# Designing a minibinder against ribosomal protein uL5

The target is uL5, a protein of the large ribosomal subunit, from an unclassified member of the Pelagibacteraceae. Its site is a face of β-strands bordered by loops, with nonpolar patches lying among polar and charged side chains.

Target sequence: MSASIQELFNISDQLAKNLEIPHKLAVPKMTKIVVNAGIGSIKEDNKAIEKMKKDLSLITGQAPVVRLSKKAIASFKIRKGMPVGLSVTLRKNIMMEFYDRLVNIAMPRIKDFRGYSKKSFDGQGNITIGIKDHIIFPEISVENVENIFGFDITIATSATNDKEGYELLKLMNFPFLN

Starting binder, 64 residues: PDYEKFTREQLEKEVIHLKKRLRVFFIQLAWYIDDDEAEDQKELAKMKIEKFGQQLEEVERLLQ

This is the structural model for those sequences.
């Protein structure tokens, strides 16, 4: 079952009960989703970078920003000003539509998927997960993919601790291990 | 993770994995460092670098 905006309104009472919070307006909520994708081996290949941007735009529903390195990192052969990543920040309806597709369509397509560990929380109620192959998203045609890439997804919440974040995402059908 | 229960082969694979994760977050920090509106992403990258760095030190100690 997808996590809709209507379902968010309906879970506030249950979440307040689960967390023993007296005001449902004080319950945690998702605030944004940030997608960070490293360019990796295709750095300085502008055609490949543009294809990666198109694919990520289809996946997230929003055009990503090309990220340039602000520092040289000699051990990784990265110069100052070199394109090194793509990022997109999703909020409001676009965020919820992406979350729904992620949880209900893309994650079930991960090979041997068992769910994510609660240890992926950052201690402040936010969770970061890695997607190894972007082709798990149905918006991407495997036949037309030149470069398979991965990315990290951070789900930011208004939670103040990992218990609150866990209970929120659990009610939003996030697939945790066990 | 309880690295003391890992086999030597598992520890060696973990070194490779942790170094790859560290690279990802070092690069993320480099692209966010001057972005005043991405303070949370900078702090996330720093936290991940610290976490994976401590794990790498523990794994490398066990491999001695």
């Amino acid at each position: 079952m997808s996590a809709s905006i209507q379902e968010l309104f309906n879970i506030s009472d249950q979440l307040a009960k689960n967390l023993e919070i007296p005001h449902k307006l004080a319950v945690p909520k998702m605030t944004k989703i940030v997608v960070n994708a490293g360019i990796g081996s295709i750095k300085e290949d502008n055609k490949a970078i543009e294809k990666m941007k198109k694919d990520l735009s289809l996946i997230t529903g929003q055009a990503p920003v090309v990220r340039l390195s602000k520092k040289a990192i000699a051990s990784f052969k990265i110069r100052k000003g070199m394109p090194v990543g793509l990022s997109v920040t999703l909020r409001k309806n676009i965020m919820m539509e992406f979350y729904d597709r992620l949880v209900n369509i893309a994650m079930p397509r991960i090979k041997d998927f068992r769910g994510y560990s609660k240890k992926s929380f950052d201690g402040q109620g936010n969770i970061t997960i890695g997607i190894k192959d972007h082709i798990i998203f149905p918006e991407i045609s495997v036949e037309n993919v030149e470069n398979i890439f991965g990315f990290d997804i951070t789900i930011a919440t208004s939670a103040t601790n990992d218990k609150e974040g866990y209970e929120l995402l659990k009610l939003m059908n996030f697939p945790f291990l066990n | 993770p309880d690295y003391e229960k890992f086999t030597r082969e598992q520890l060696e694979k973990e070194v490779i994995h942790l170094k790859k994760r560290l690279r990802v977050f070092f690069i993320q920090l480099a692209w966010y460092i001057d972005d005043d509106e991405a303070e949370d992403q900078k702090e996330l990258a720093k936290m991940k670098i610290e976490k994976f760095g401590q794990q790498l030190e523990e794994v490398e100690r066990l491999l001695q």

All structures and outcomes described here come from computation, and none has been measured in an experiment.

The binder meets the site with two helices. Helix 1 lies against target F76, I78, V84 and N36, while helix 2 reaches target K32, V34, D122, T128 and T154. Each variant is made from and compared with the reference, the best design so far, which is initially the starting binder.

## 1. R21N, I27L and I33L

This variant is a much poorer predicted binder, with no reliably modelled position on the target. In the reference, binder R21 forms a salt bridge with target D152, I27 rests against target F76, I78 and V84, and I33 touches target K70 and K71. Asparagine removes a charge and the leucines alter side-chain shape, but their effects cannot be separated.

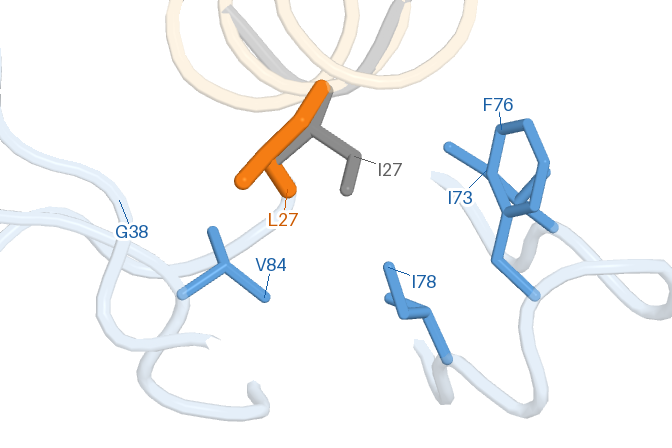
I27L laid onto the reference pose near target F76, I78 and V84, with the old side chain gray, the new one orange and target residues blue. Dashes in these pictures mark polar contacts in a single prediction; the text goes by what most predictions agree on, which may be fewer bonds.

## 2. P1I, I27Q and K51P

Together these give a far poorer predicted binder whose placement is uncertain. Binder P1 has no lasting target contact, and K51 only grazes target K119. Glutamine brings a polar amide to the nonpolar patch around I27, while proline removes a backbone hydrogen-bond donor within helix 2. Either could contribute.

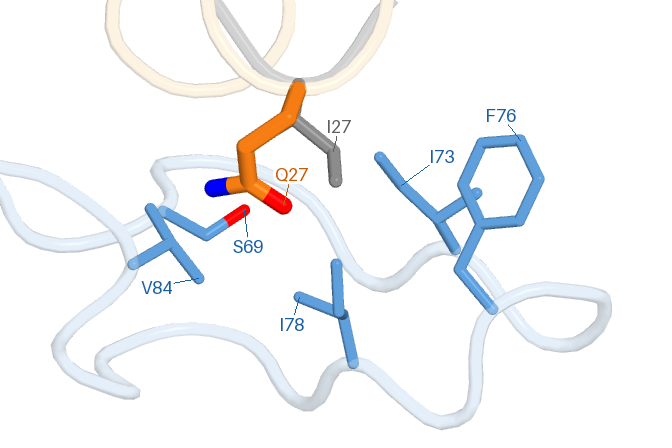
I27Q laid onto the reference pose beside target F76, I78 and V84.

## 3. F26L, I27L and K48R

The result is a much poorer predicted binder, and no dependable complex emerges. In the reference, binder F26 and I27 both meet target F76, and K48 lies against target T128. The substitutions conserve nonpolar character or charge, but they remove an aromatic ring and reshape three contacting side chains at once.

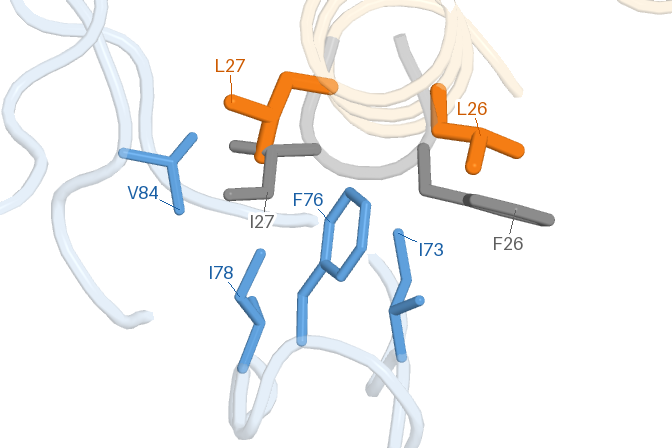
I27L and F26L with target I73, F76, I78 and V84.

## 4. V24E and K51W

This pair makes a far poorer predicted binder that cannot be placed with confidence. Binder V24 and K51 only brush target D152 and K119, respectively. Glutamate may be repelled by D152, and tryptophan may be too bulky for its position, though neither is tested alone.

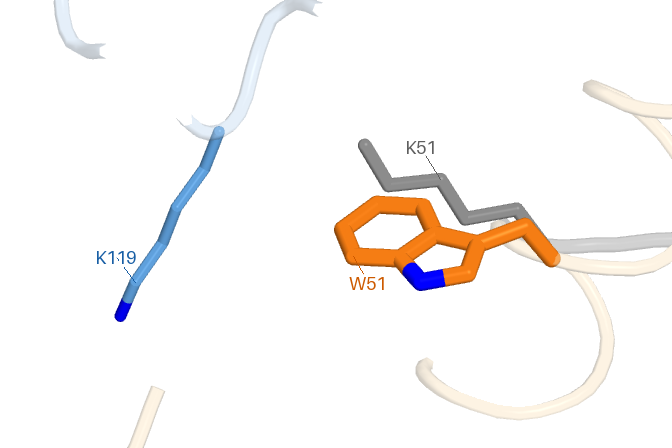
K51W laid onto the reference pose next to target K119.

## 5. R21Y

R21Y alone yields a much poorer predicted binder, without a reliable binding arrangement. Neutral tyrosine cannot reproduce the salt bridge between binder R21 in helix 1 and target D152. The variant containing R21N also lacks this charge, which supports the inference that the ion pair helps position the binder.

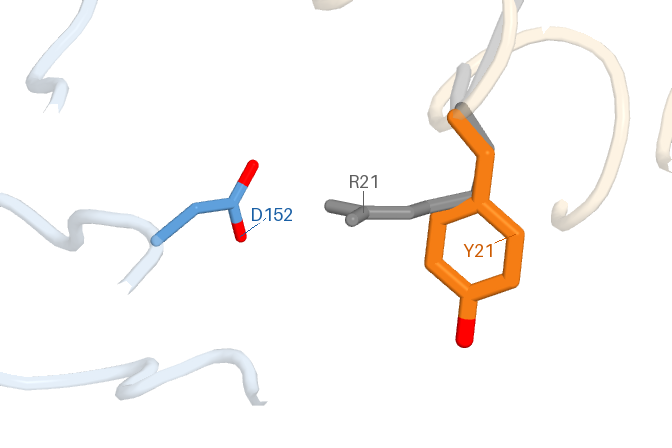
R21Y laid onto the reference pose beside target D152.

## 6. I33E and E43R

This variant is a better predicted binder. In helix 2, binder E43 has no persistent target contact, whereas R43 forms a salt bridge with target D122. At the end of helix 1, E33 retains the contact of I33 with target K70 but loses that with K71.

Both new charges complement their surroundings, placing a base near an aspartate and an acid near lysines. The credit cannot be divided between them, and both are carried forward in the new reference.

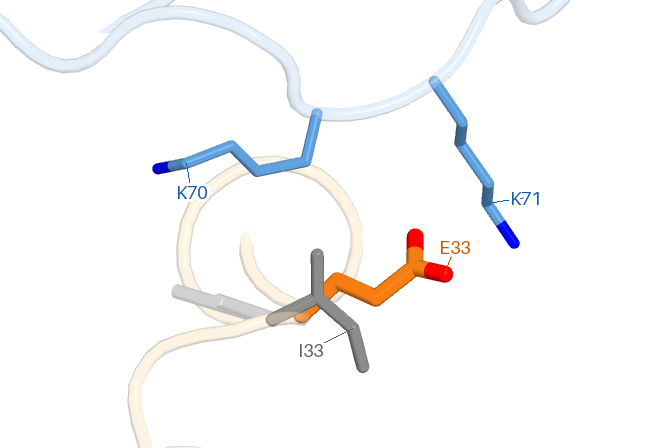
I33E beside target K70 and K71.

## 7. R23Y and F25L

These substitutions produce a far poorer predicted binder with no trustworthy placement. In the reference, binder R23 lies against target F76 and F25 against target D152. Tyrosine would remove a possible repulsion between R23 and target K43, but any such benefit seems outweighed by reshaping these helix 1 contacts.

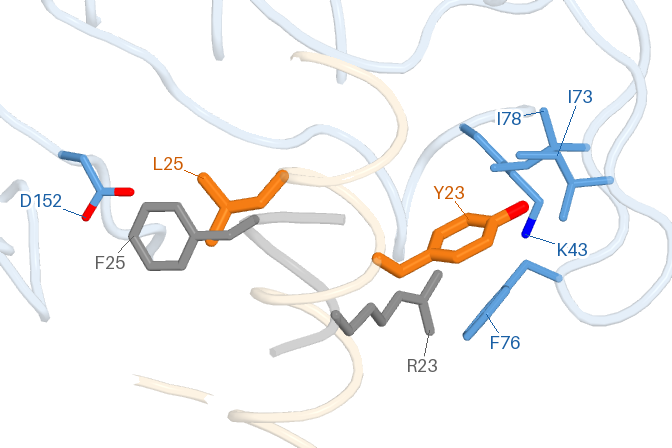
R23Y and F25L with target K43, F76, I78 and D152.

## 8. Q41Y, M47K and K48Y

The triple variant is a much poorer predicted binder, and its position is unresolved. All three residues face the target from helix 2. Binder Q41 touches target V34 and hydrogen-bonds to N36, M47 meets target F121 and D122, and K48 hydrogen-bonds to the backbone of target T128. Two large rings and a relocated charge may fit this surface badly.

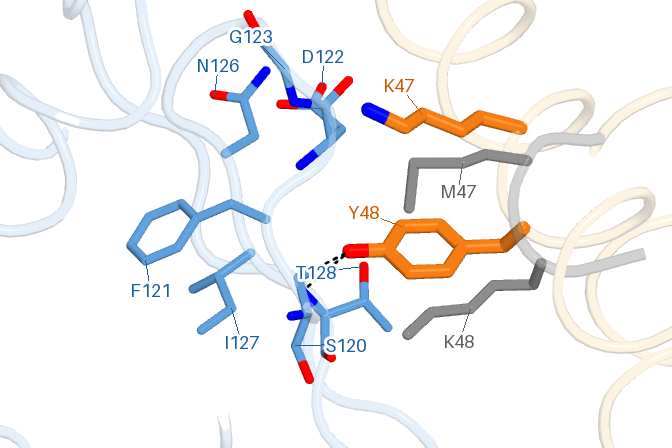
K48Y and M47K near target F121, D122 and T128.

## 9. D40Y and R43H

A far poorer predicted binder results, with no convincing model of the complex. Binder D40 and R43 form salt bridges with target K32 and D122, respectively. Tyrosine is neutral and histidine is mostly uncharged at neutral pH, so helix 2 probably loses both ion pairs.

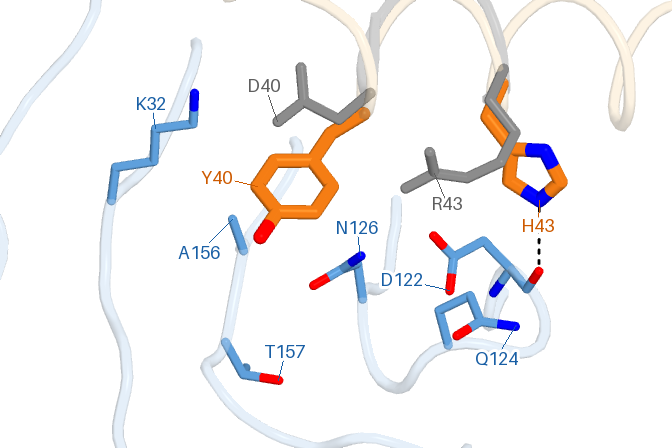
D40Y and R43H near target K32, D122 and Q124.

## 10. A30I and D40Q

This variant is a poorer predicted binder. Binder A30 touches target K71 and shares a backbone hydrogen bond with target K70, whereas the larger I30 contacts target I73 instead. Q40 exchanges the salt bridge to target K32 for contact with target N126.

Binder E33 also leaves target K70, and Q41 loses its hydrogen bond to target N36. Added packing by binder R43 and L44 apparently does not make up for these losses.

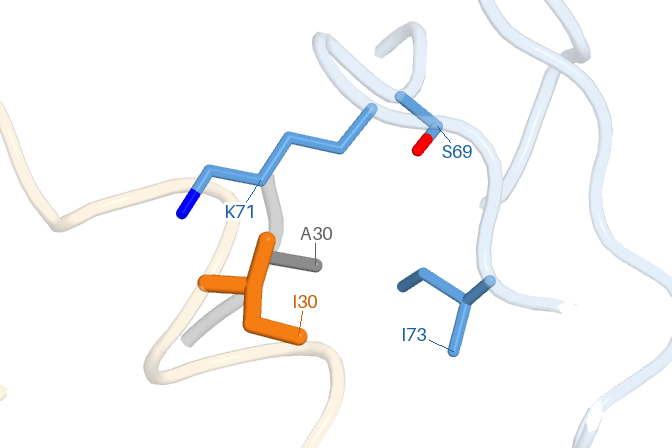
A30I beside target S69, K71 and I73.

## 11. I27S

I27S gives a better predicted binder. The small serine in helix 1 keeps contact with target V84 but gives up F76 and I78. Elsewhere, binder R43 gains packing against target D122 and Q124, L44 trades target T154 for I127, and R23 no longer lies close to the like charge of target K43.

A smaller side chain may let the binder settle more favorably. This would fit the results with leucine and glutamine here, although both came with other substitutions. The variant becomes the reference.

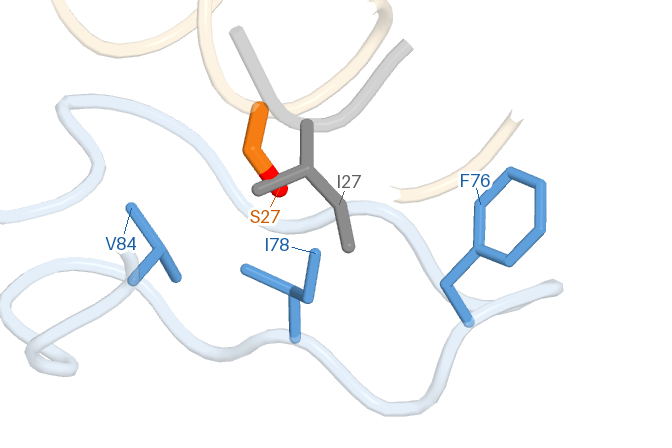
I27S with target F76, I78 and V84.

## 12. Q41M, E50K and Q54K

The combination is a better predicted binder. Binder M41 keeps the contacts of Q41 with target V34 and T154 but lacks its hydrogen bond to N36. A flexible, nonpolar side chain plausibly suits this part of the sheet. Positions 50 and 54 in helix 2 have no stable target contact before or after, yet they could act through overall charge or helix stability. All three substitutions pass into the new reference.

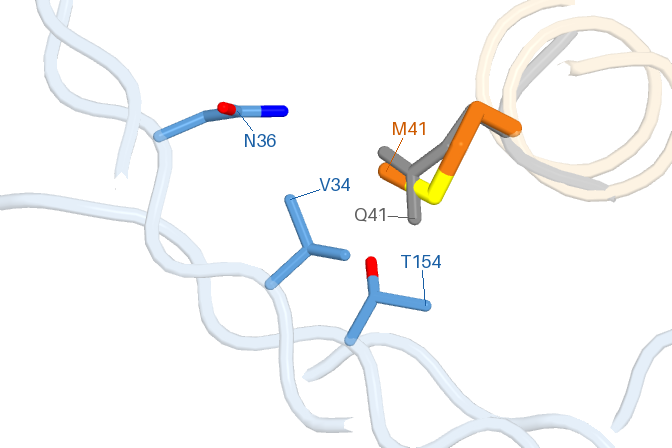
Q41M beside target V34, N36 and T154.

## 13. L44P

With L44P, the design is a poorer predicted binder. Binder L44 fits against target D122, N126 and I127, whereas proline only skims D122 and T128. Binder Y32 and K48 lose their hydrogen bonds to target N36 and T128, and M47 leaves target F121, although E33 regains target K70. These scattered losses suggest that proline distorts helix 2 as well as removing local packing.

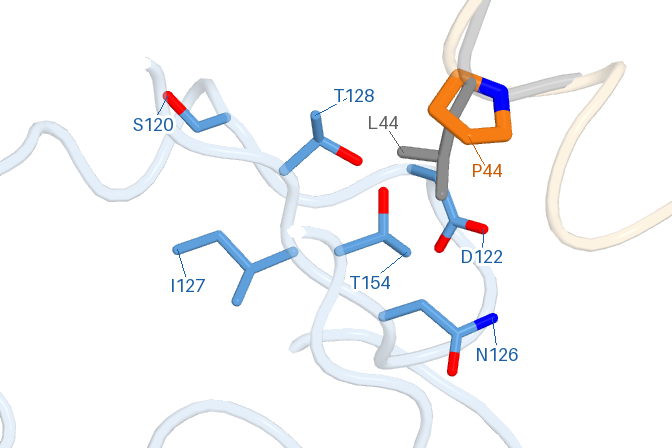
L44P near target D122, N126, I127 and T128.

## 14. D34E

D34E makes a much poorer predicted binder. Binder D34, in the loop between the helices, lightly touches target K70, while E34 has no lasting target contact. The backbone hydrogen bond from binder A30 to target K70 disappears, and binder R23 again approaches target K43. Since the charge is conserved, the extra methylene may act by changing the geometry of the loop.

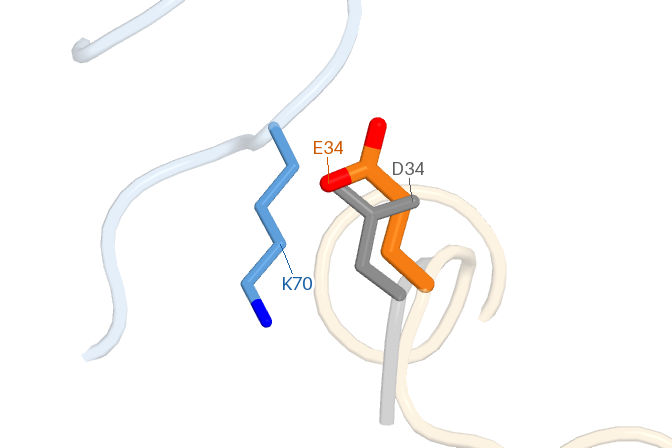
D34E near target K70.

## 15. M41L

This variant is a far poorer predicted binder. Binder L41 touches target V34 and T154 just as methionine does, so its own contacts do not explain the result. In helix 1, however, W31 loses target V84 and G85, while R23 gains a hydrogen bond to the backbone of target F76. Branched leucine may displace the binder where flexible methionine can adapt.

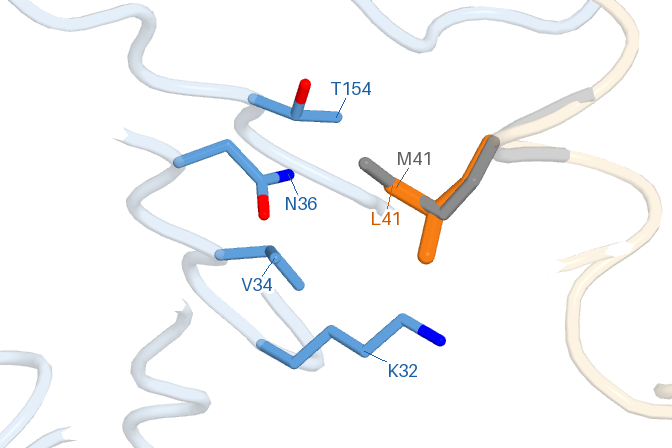
M41L with target K32, V34, N36 and T154.

## 16. L22F, F25K and F26M

These three give a much poorer predicted binder that lacks a well-defined position. Binder L22 and F26 both rest on target F76, and F25 lies against target D152. Lysine could in principle pair with D152, but the combined loss of two aromatic rings and added bulk at position 22 may disrupt the fit of helix 1.

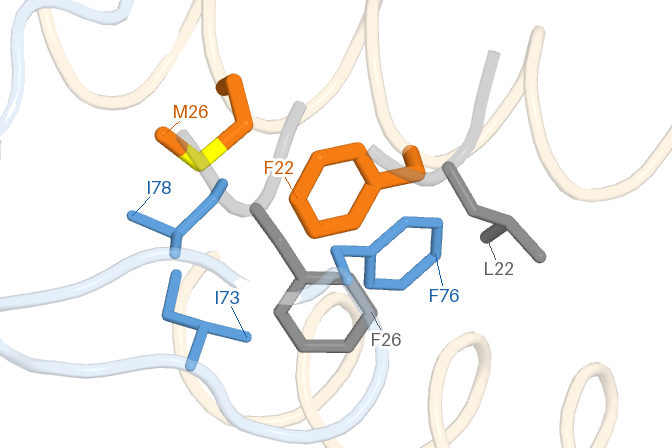
L22F and F26M beside target I73, F76 and I78.

## 17. Y32Q

The outcome of Y32Q is a far poorer predicted binder. Binder Y32 hydrogen-bonds to target N36, whereas Q32 lies along target L68, S69 and K70 and hydrogen-bonds to the backbones of the first two. Binder E33 gains a salt bridge with target R67, and R23 a hydrogen bond to the backbone of target F76.

However, binder F25 loses target D152, and W31 loses target V84 and G85, as it does with M41L. The new polar contacts appear to be a poor exchange for this aromatic packing.

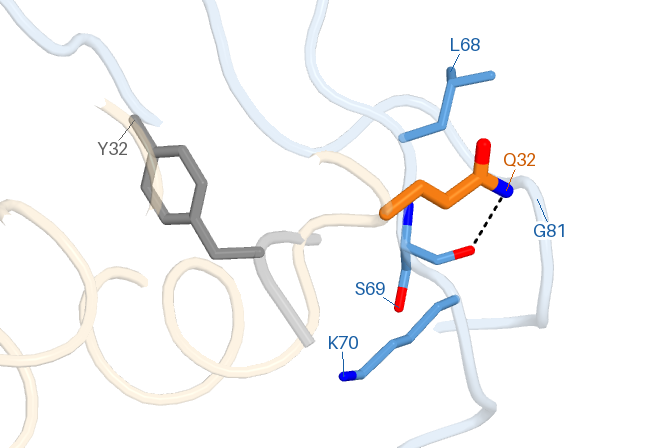
Y32Q near target L68, S69 and K70, with the old binder laid onto the new pose.

## 18. R23P

R23P leads to a much poorer predicted binder. Binder R23 contacts target F76 and I78, while proline retains only F76. Proline may also strain helix 1, a plausible reason why so small a change in contacts costs so much.

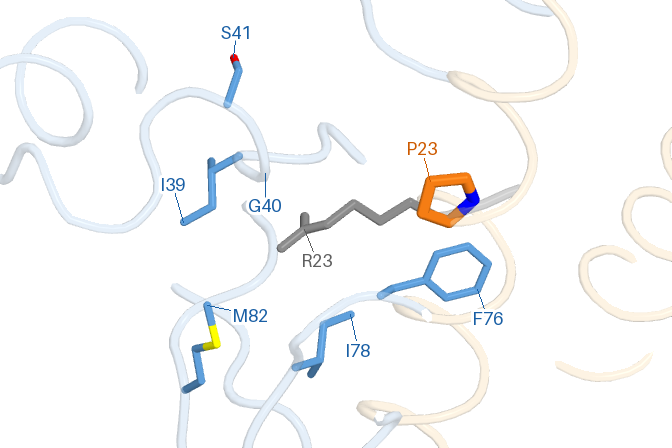
R23P beside target F76 and I78.

## The final design

The best design is variant 12, which carries I27S, I33E, Q41M, E43R, E50K and Q54K. It is a far better predicted binder than the starting sequence, and its interface is modelled with confidence.

Final sequence: PDYEKFTREQLEKEVIHLKKRLRVFFSQLAWYEDDDEAEDMKRLAKMKIKKFGKQLEEVERLLQ

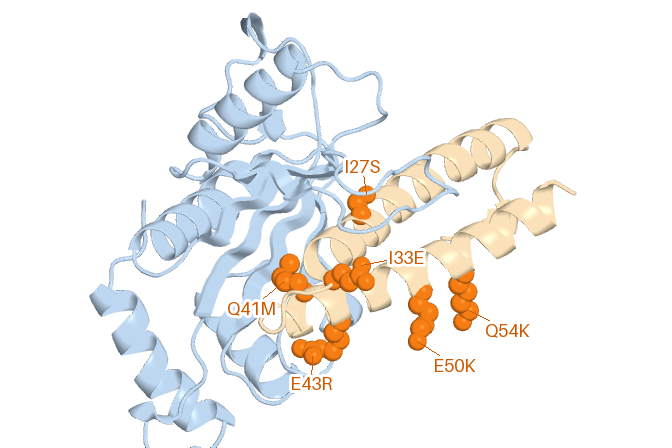
The whole final complex, with the target pale blue, the binder pale orange and side chains that differ from the start as orange spheres.

## What the target wants from a binder

The predictions favor charge pairing at three points: binder R21 with target D152, binder D40 with target K32, and binder R43 with target D122. The evidence is most direct for R21, the only one changed alone.

Along helix 1, they favor binder L22, R23 and F26 around target F76, a small residue at 27 beside target V84, and W31 across target V84 and G85. Binder Y32 supplies a hydrogen bond to target N36, and A30 makes a backbone hydrogen bond to target K70, apparently helped by D34 in the binder's loop.

Along helix 2, the favored side chains are flexible methionine at 41 against target V34 and T154, leucine at 44 against target I127, methionine at 47 against target F121, and lysine at 48 reaching the backbone of target T128.

The predictions disfavor proline within either helix, removal of the paired charges, and new polar contacts that come at the expense of W31 packing. Even conservative substitutions such as D34E and M41L need caution, because their predicted costs appear at contacts made by other residues.